# Mutations in a minibinder against a DUF1905 protein

The target was a DUF1905 domain-containing protein from Bacteroidota.

Target sequence: MATKAIEFSAVIQKNGELNAAFIEFPFSAEELFGKKGQIKIRAVLDTAVEYRGSLVKMRSDCHILGLPQEIRKQLGKTFGDEVIVSLIEDKEERTVNIAEDIAKVFNENPEAKKLFEKMSYTHKKEYIRWIEEAKKPETRESRKSKMINMILDGKKGK

Starting binder sequence: SENLTFEEYQQRVEYYLEKKDYKNLEKVLETAARVMKRKSDDLGGDKEYGNMYLWLMDLLREVRKKLQ

The predicted pose of the binder on its target:
Amino acid sequence: MATKAIEFSAVIQKNGELNAAFIEFPFSAEELFGKKGQIKIRAVLDTAVEYRGSLVKMRSDCHILGLPQEIRKQLGKTFGDEVIVSLIEDKEERTVNIAEDIAKVFNENPEAKKLFEKMSYTHKKEYIRWIEEAKKPETRESRKSKMINMILDGKKGK
Amino acid sequence: SENLTFEEYQQRVEYYLEKKDYKNLEKVLETAARVMKRKSDDLGGDKEYGNMYLWLMDLLREVRKKLQ
Repeated sequence: MATKAIEFSAVIQKNGELNAAFIEFPFSAEELFGKKGQIKIRAVLDTAVEYRGSLVKMRSDCHILGLPQEIRKQLGKTFGDEVIVSLIEDKEERTVNIAEDIAKVFNENPEAKKLFEKMSYTHKKEYIRWIEEAKKPETRESRKSKMINMILDGKKGK
Repeated sequence: SENLTFEEYQQRVEYYLEKKDYKNLEKVLETAARVMKRKSDDLGGDKEYGNMYLWLMDLLREVRKKLQ
């Protein structure tokens, strides 16, 4: 099925007494995207302003999209104003650079590799950075082995 | 801690915001913003992490006003 943009209008709201802005997503993100939590999106606001952001669930039982001040300045809009939104889920794959020695360890551990590949970009990057930060070769080797065990035990990042 | 996802940071932000605990809210916002900025920089200026950073900085600026 071709990706179709979701279109709606929403009022720019402020976060209680604080002058930080958001809009509400007026649909069920779970029904539309199959996800309960954070949903990365690409939006065009007022048919002109491009915005990449995330829908996140708040206490209100709906997802919201935060609107930084810099985006509001581009729109020329403020609290109480309506914005026209056209958005799609941002499914763009972000790859993590994996050094050859780490890739070899994954190739030797196919179950862990499969689980790692299913992880979010953020969690993948956290593991790789942790290993790359090792200054001594023996620490690097220890972290590679520890990562495999942590993945197989269902643990996330360090 | 610095190993949380944006959603996990948001949960802490909501908790402290509801309690109006602006001192701890400031601390969590400072950490979350630093983490989002680092993630954006690691990707060569990623817009999604960059916009998360900007939004957290909007909140942090407002919290700091409350603490004056």

Every structure and outcome here was predicted by computation, and none was tested at the bench.

## Met52Asn

The verdict on our first mutation, Met52Asn in the binder's third helix, was greatly improved predicted binding. Methionine had only grazed the target's Gln38 and Ser54. Asparagine hydrogen-bonded to that serine, and so did the binder's Glu48, suggesting that a compact polar group suited this spot. This candidate became the parent sequence.

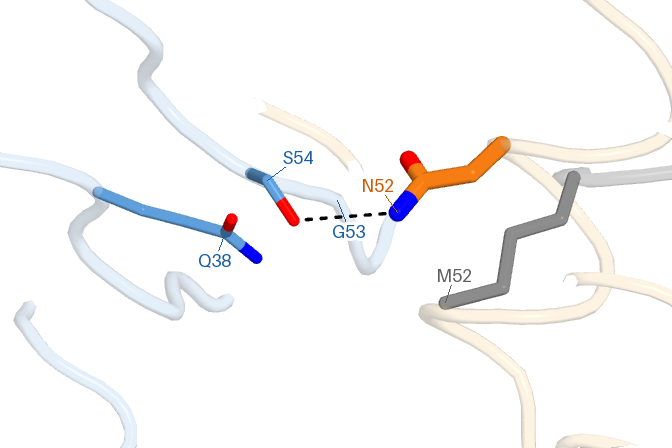
Met52Asn is shown with the old side chain in gray, the new one in orange, and target Gln38, Gly53 and Ser54 in blue. The close-ups each come from a single predicted structure, whose polar contacts are dashed; a bond that most other predictions lack is treated as absent in the text.

## Asn52Gln

In the Asn52Gln candidate, predicted recognition of the target was poorer. Glutamine still hydrogen-bonded to target Ser54, but the binder's Phe6 and Leu17 lost some packing. Perhaps the longer amide could keep that bond only by shifting the surrounding fit. Asparagine stayed.

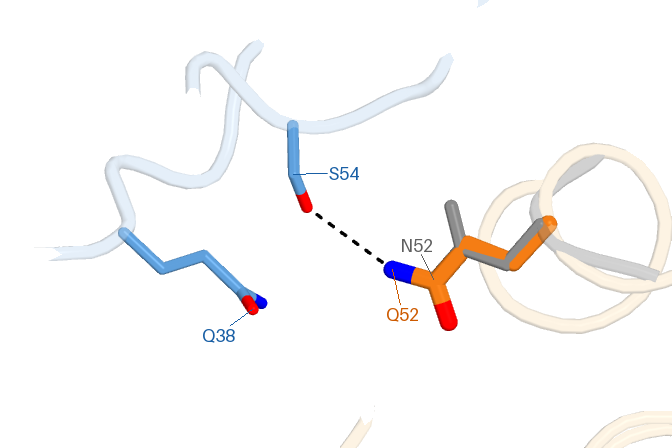
Asn52Gln appears beside target Gln38 and Ser54, with the old binder overlaid on the new pose.

## Gln10Phe

When Gln10Phe was introduced into the first helix, computed binding improved. Glutamine had hardly reached the target's Val56 and Met58, whereas phenylalanine settled against both and against Ile64. Covering this greasy patch of strand with a nonpolar side chain was the likely benefit. The mutation joined the parent sequence.

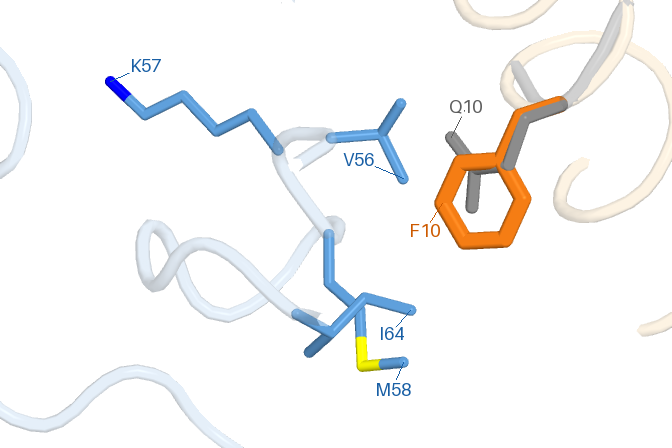
Gln10Phe is overlaid near target Val56, Lys57, Met58 and Ile64.

## Lys66His

Following Lys66His, the target was expected to be bound about as well as by the parent sequence. Near the end of the third helix, lysine had lain against target Leu18 and formed a salt bridge with Glu17. Histidine merely brushed that glutamate, so the bridge seemed dispensable. The mutation was not kept.

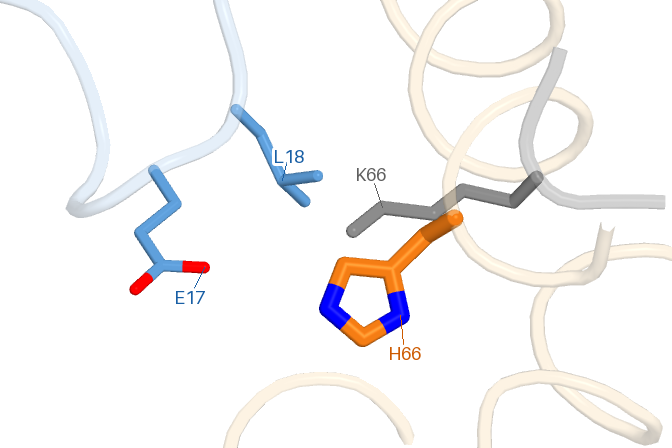
Lys66His is shown with target Glu17 and Leu18.

## Glu18Lys and Lys66Ile

The verdict on Glu18Lys with Lys66Ile was essentially unchanged predicted binding. In the first helix, the new lysine replaced a salt bridge to target Arg59 with a meeting of like charges. Isoleucine gave up the bridge to target Glu17 and scarcely met Leu18. These contacts did not explain why the candidate held up. Neither mutation went forward.

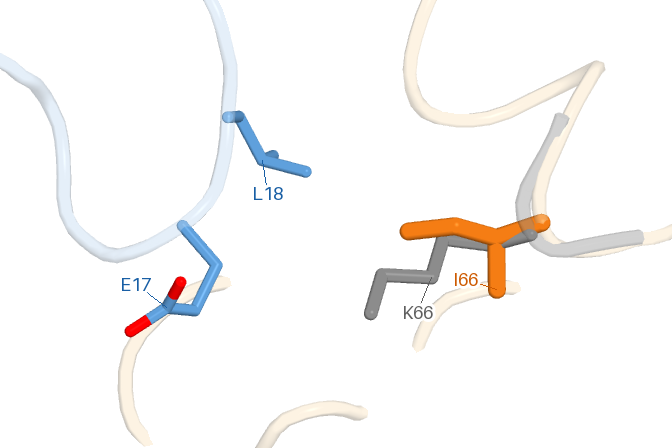
Lys66Ile appears with target Glu17 and Leu18.

## Asp58Ser

In the Asp58Ser candidate, modelled recognition was far poorer. From the third helix, aspartate had formed a salt bridge with target Arg72 and a hydrogen bond to the backbone of Gln69. Serine, shorter and uncharged, made neither. The carboxylate therefore looked like an anchor, and it stayed.

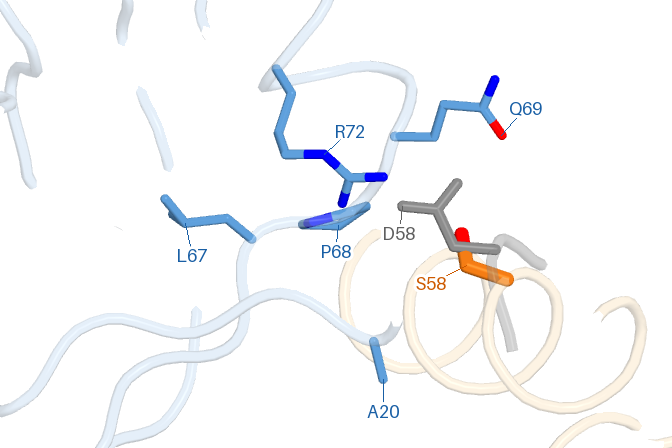
Asp58Ser is shown among target Ala20, Leu67, Pro68, Gln69 and Arg72.

## Leu43Asn

When Leu43Asn was introduced into the second helix, predicted binding held steady. Leucine had rested against target Arg94 and Tyr121, while asparagine only skimmed Thr122 and Glu126. The binder's Asp46 also lost its salt bridge to target Arg94, so this region apparently contributed little. The parent sequence kept leucine.

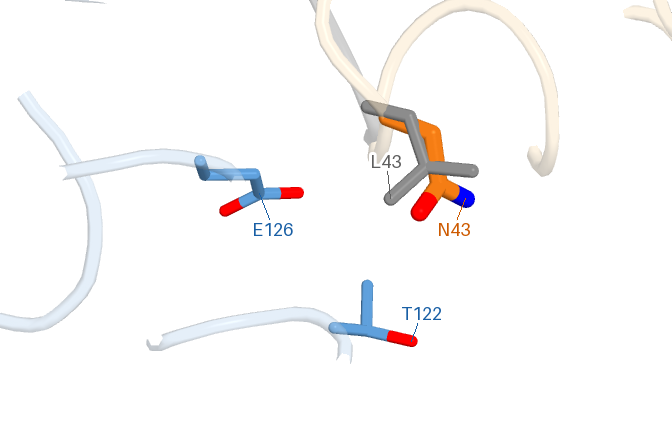
Leu43Asn is overlaid beside target Thr122 and Glu126.

## Leu54Met

Following Leu54Met, the target was predicted to be held about as well as before. Both side chains reached from the third helix to target Pro68 and Glu70, and one nonpolar group evidently could stand in for the other. Leucine remained.

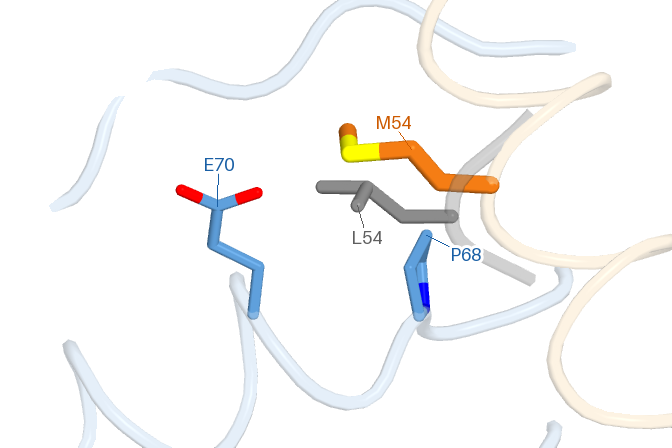
Leu54Met appears with target Pro68 and Glu70.

## Asp42Glu and Lys66Ile

For Asp42Glu with Lys66Ile, the computed verdict was much the same binding. Aspartate, in the second helix, had lacked a stable partner, but the longer glutamate formed a salt bridge with target Arg129. Isoleucine again surrendered the bridge to target Glu17. The effects may have cancelled, or both may have been small. The pair was set aside.

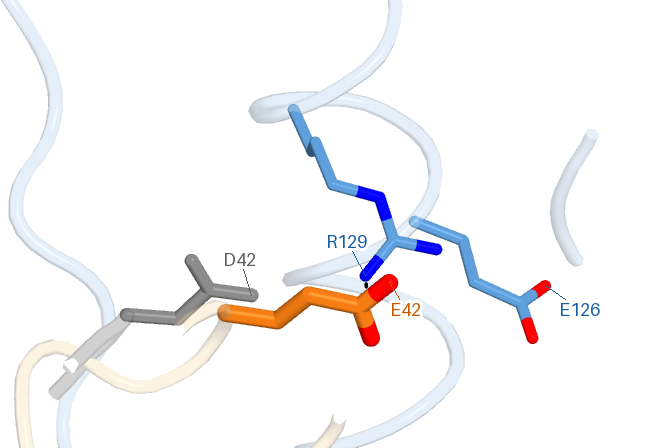
Asp42Glu is shown with target Glu126 and Arg129.

## Phe10Leu

In the Phe10Leu candidate, predicted recognition was intact. Leucine no longer reached target Ile64 but still covered Val56 and Met58. This suggested that nonpolar contact there mattered more than an aromatic ring. The parent sequence was unchanged.

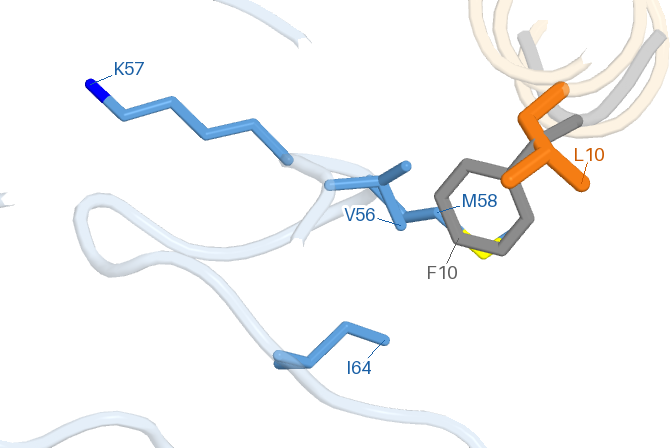
Phe10Leu appears beside target Val56, Lys57, Met58 and Ile64.

## Asp42Glu and Lys47Tyr

When Asp42Glu and Lys47Tyr entered the parent sequence together, modelled binding declined. Glutamate again paired with target Arg129. Early in the third helix, lysine had lain along target Arg52, and tyrosine traded that for a glancing contact with target Ser54. Since Asp42Glu had been tolerated in another pairing, suspicion fell on the tyrosine, although it was never tested alone. Both were dropped.

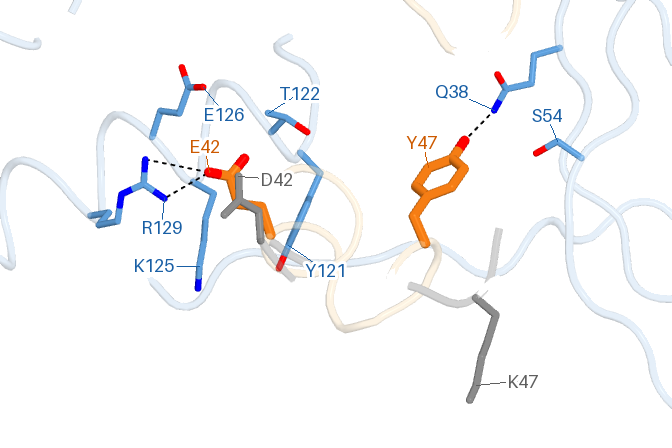
Asp42Glu and Lys47Tyr are overlaid near target residues including Gln38, Ser54, Lys125 and Arg129.

## Arg38His

Following Arg38His, expected binding stayed near that of the parent sequence. Arginine, in the second helix, had placed its positive charge close to target Arg129, while histidine found no lasting partner. Any repulsion it relieved was probably minor, and the mutation was not retained.

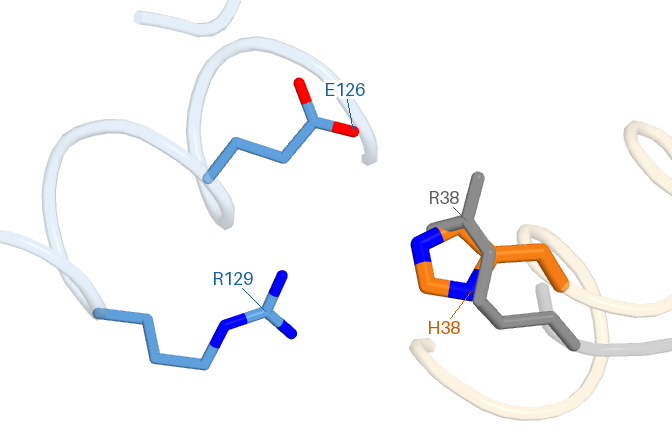
Arg38His is shown with target Glu126 and Arg129.

## Leu59Phe

The verdict on Leu59Phe was no real change in predicted binding. Like leucine, phenylalanine leaned from the third helix against target Leu18 and Ala20. There seemed to be room for the ring but no new partner for it, and leucine stayed.

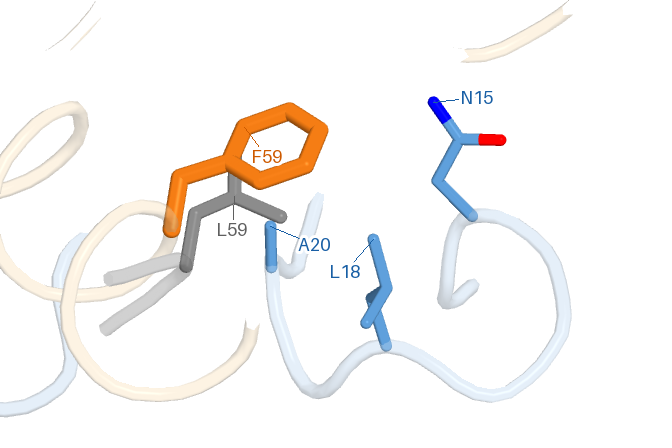
Leu59Phe appears with target Asn15, Leu18 and Ala20.

## Lys39Tyr

In the Lys39Tyr candidate, computed recognition was preserved. Neither side chain at this second-helix position engaged the target consistently, which was probably why so different a residue mattered so little. Lysine remained.

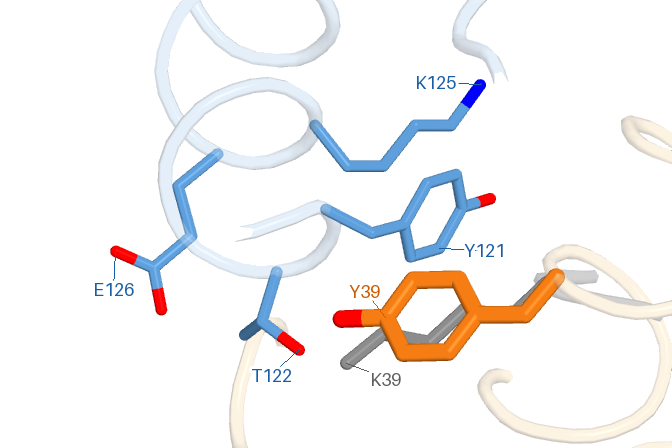
Lys39Tyr is shown with target Tyr121, Thr122, Lys125 and Glu126.

## Phe10Val and Leu17Ile

When Phe10Val and Leu17Ile were introduced into the first helix, predicted binding improved. Valine kept contact with target Val56 and Met58 but not Ile64, and isoleucine met target Leu18 as leucine had. Nearby, the binder's Glu7 and Gln11 gained hydrogen bonds to the backbone of target Lys57, while some other polar contacts were lost.

The helix may have settled differently against the strand, but neither mutation could be credited alone. Both entered the parent sequence.

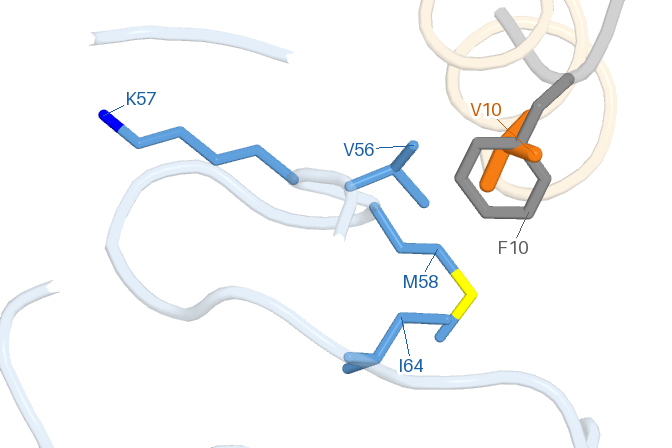
Phe10Val appears beside target Val56, Lys57, Met58 and Ile64.

## Tyr22Pro

Following Tyr22Pro, the target was predicted to be bound less well than by the parent sequence. Tyrosine, in the second helix, had only brushed target Glu17 and Leu18, and proline made no persistent contact. The third helix also lost contacts with target Asn15, Asn19 and Gln69, so proline's rigid backbone or the missing ring may have altered how the helices sat together. Tyrosine stayed.

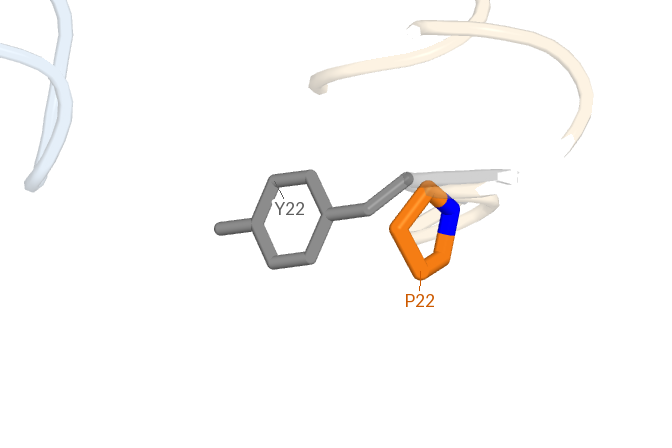
Tyr22Pro is shown with the old binder overlaid on the new pose and no target residue near enough to draw.

## What the target wanted from a binder

The best candidate overall came from Phe10Val with Leu17Ile. It differed from the start by Gln10Val, Leu17Ile and Met52Asn, and it had far better predicted binding and a confidently modelled interface.

Final binder sequence: SENLTFEEYVQRVEYYIEKKDYKNLEKVLETAARVMKRKSDDLGGDKEYGNNYLWLMDLLREVRKKLQ

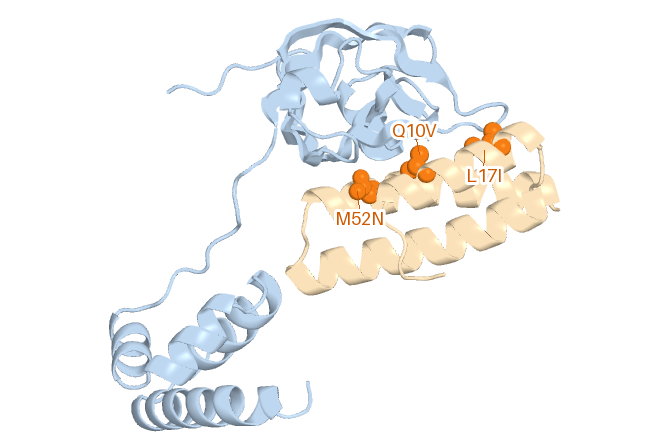
The whole final complex shows the target in pale blue, the binder in pale orange, and side chains that differ from the start as orange spheres.

So what should we take away? The predictions favored asparagine at binder position 52, facing target Ser54, and aspartate at 58, engaging target Gln69 and Arg72. At position 10 they favored a nonpolar side chain over target Val56 and Met58, with valine doing best when accompanied by isoleucine at 17.

Around these, binder positions 54 and 59 accepted the nonpolar replacements tried against target Pro68 and Leu18, respectively. The binder's Phe6, Asn51 and Trp55 also lined the interface, although their requirements went untested. Changes to the salt bridges with target Glu17, Arg59 and Arg129 brought no predicted gain.

The predictions argued against methionine or glutamine at binder position 52, proline at 22, the pairing of Asp42Glu with Lys47Tyr and, very strongly, trading the carboxylate at 58 for serine.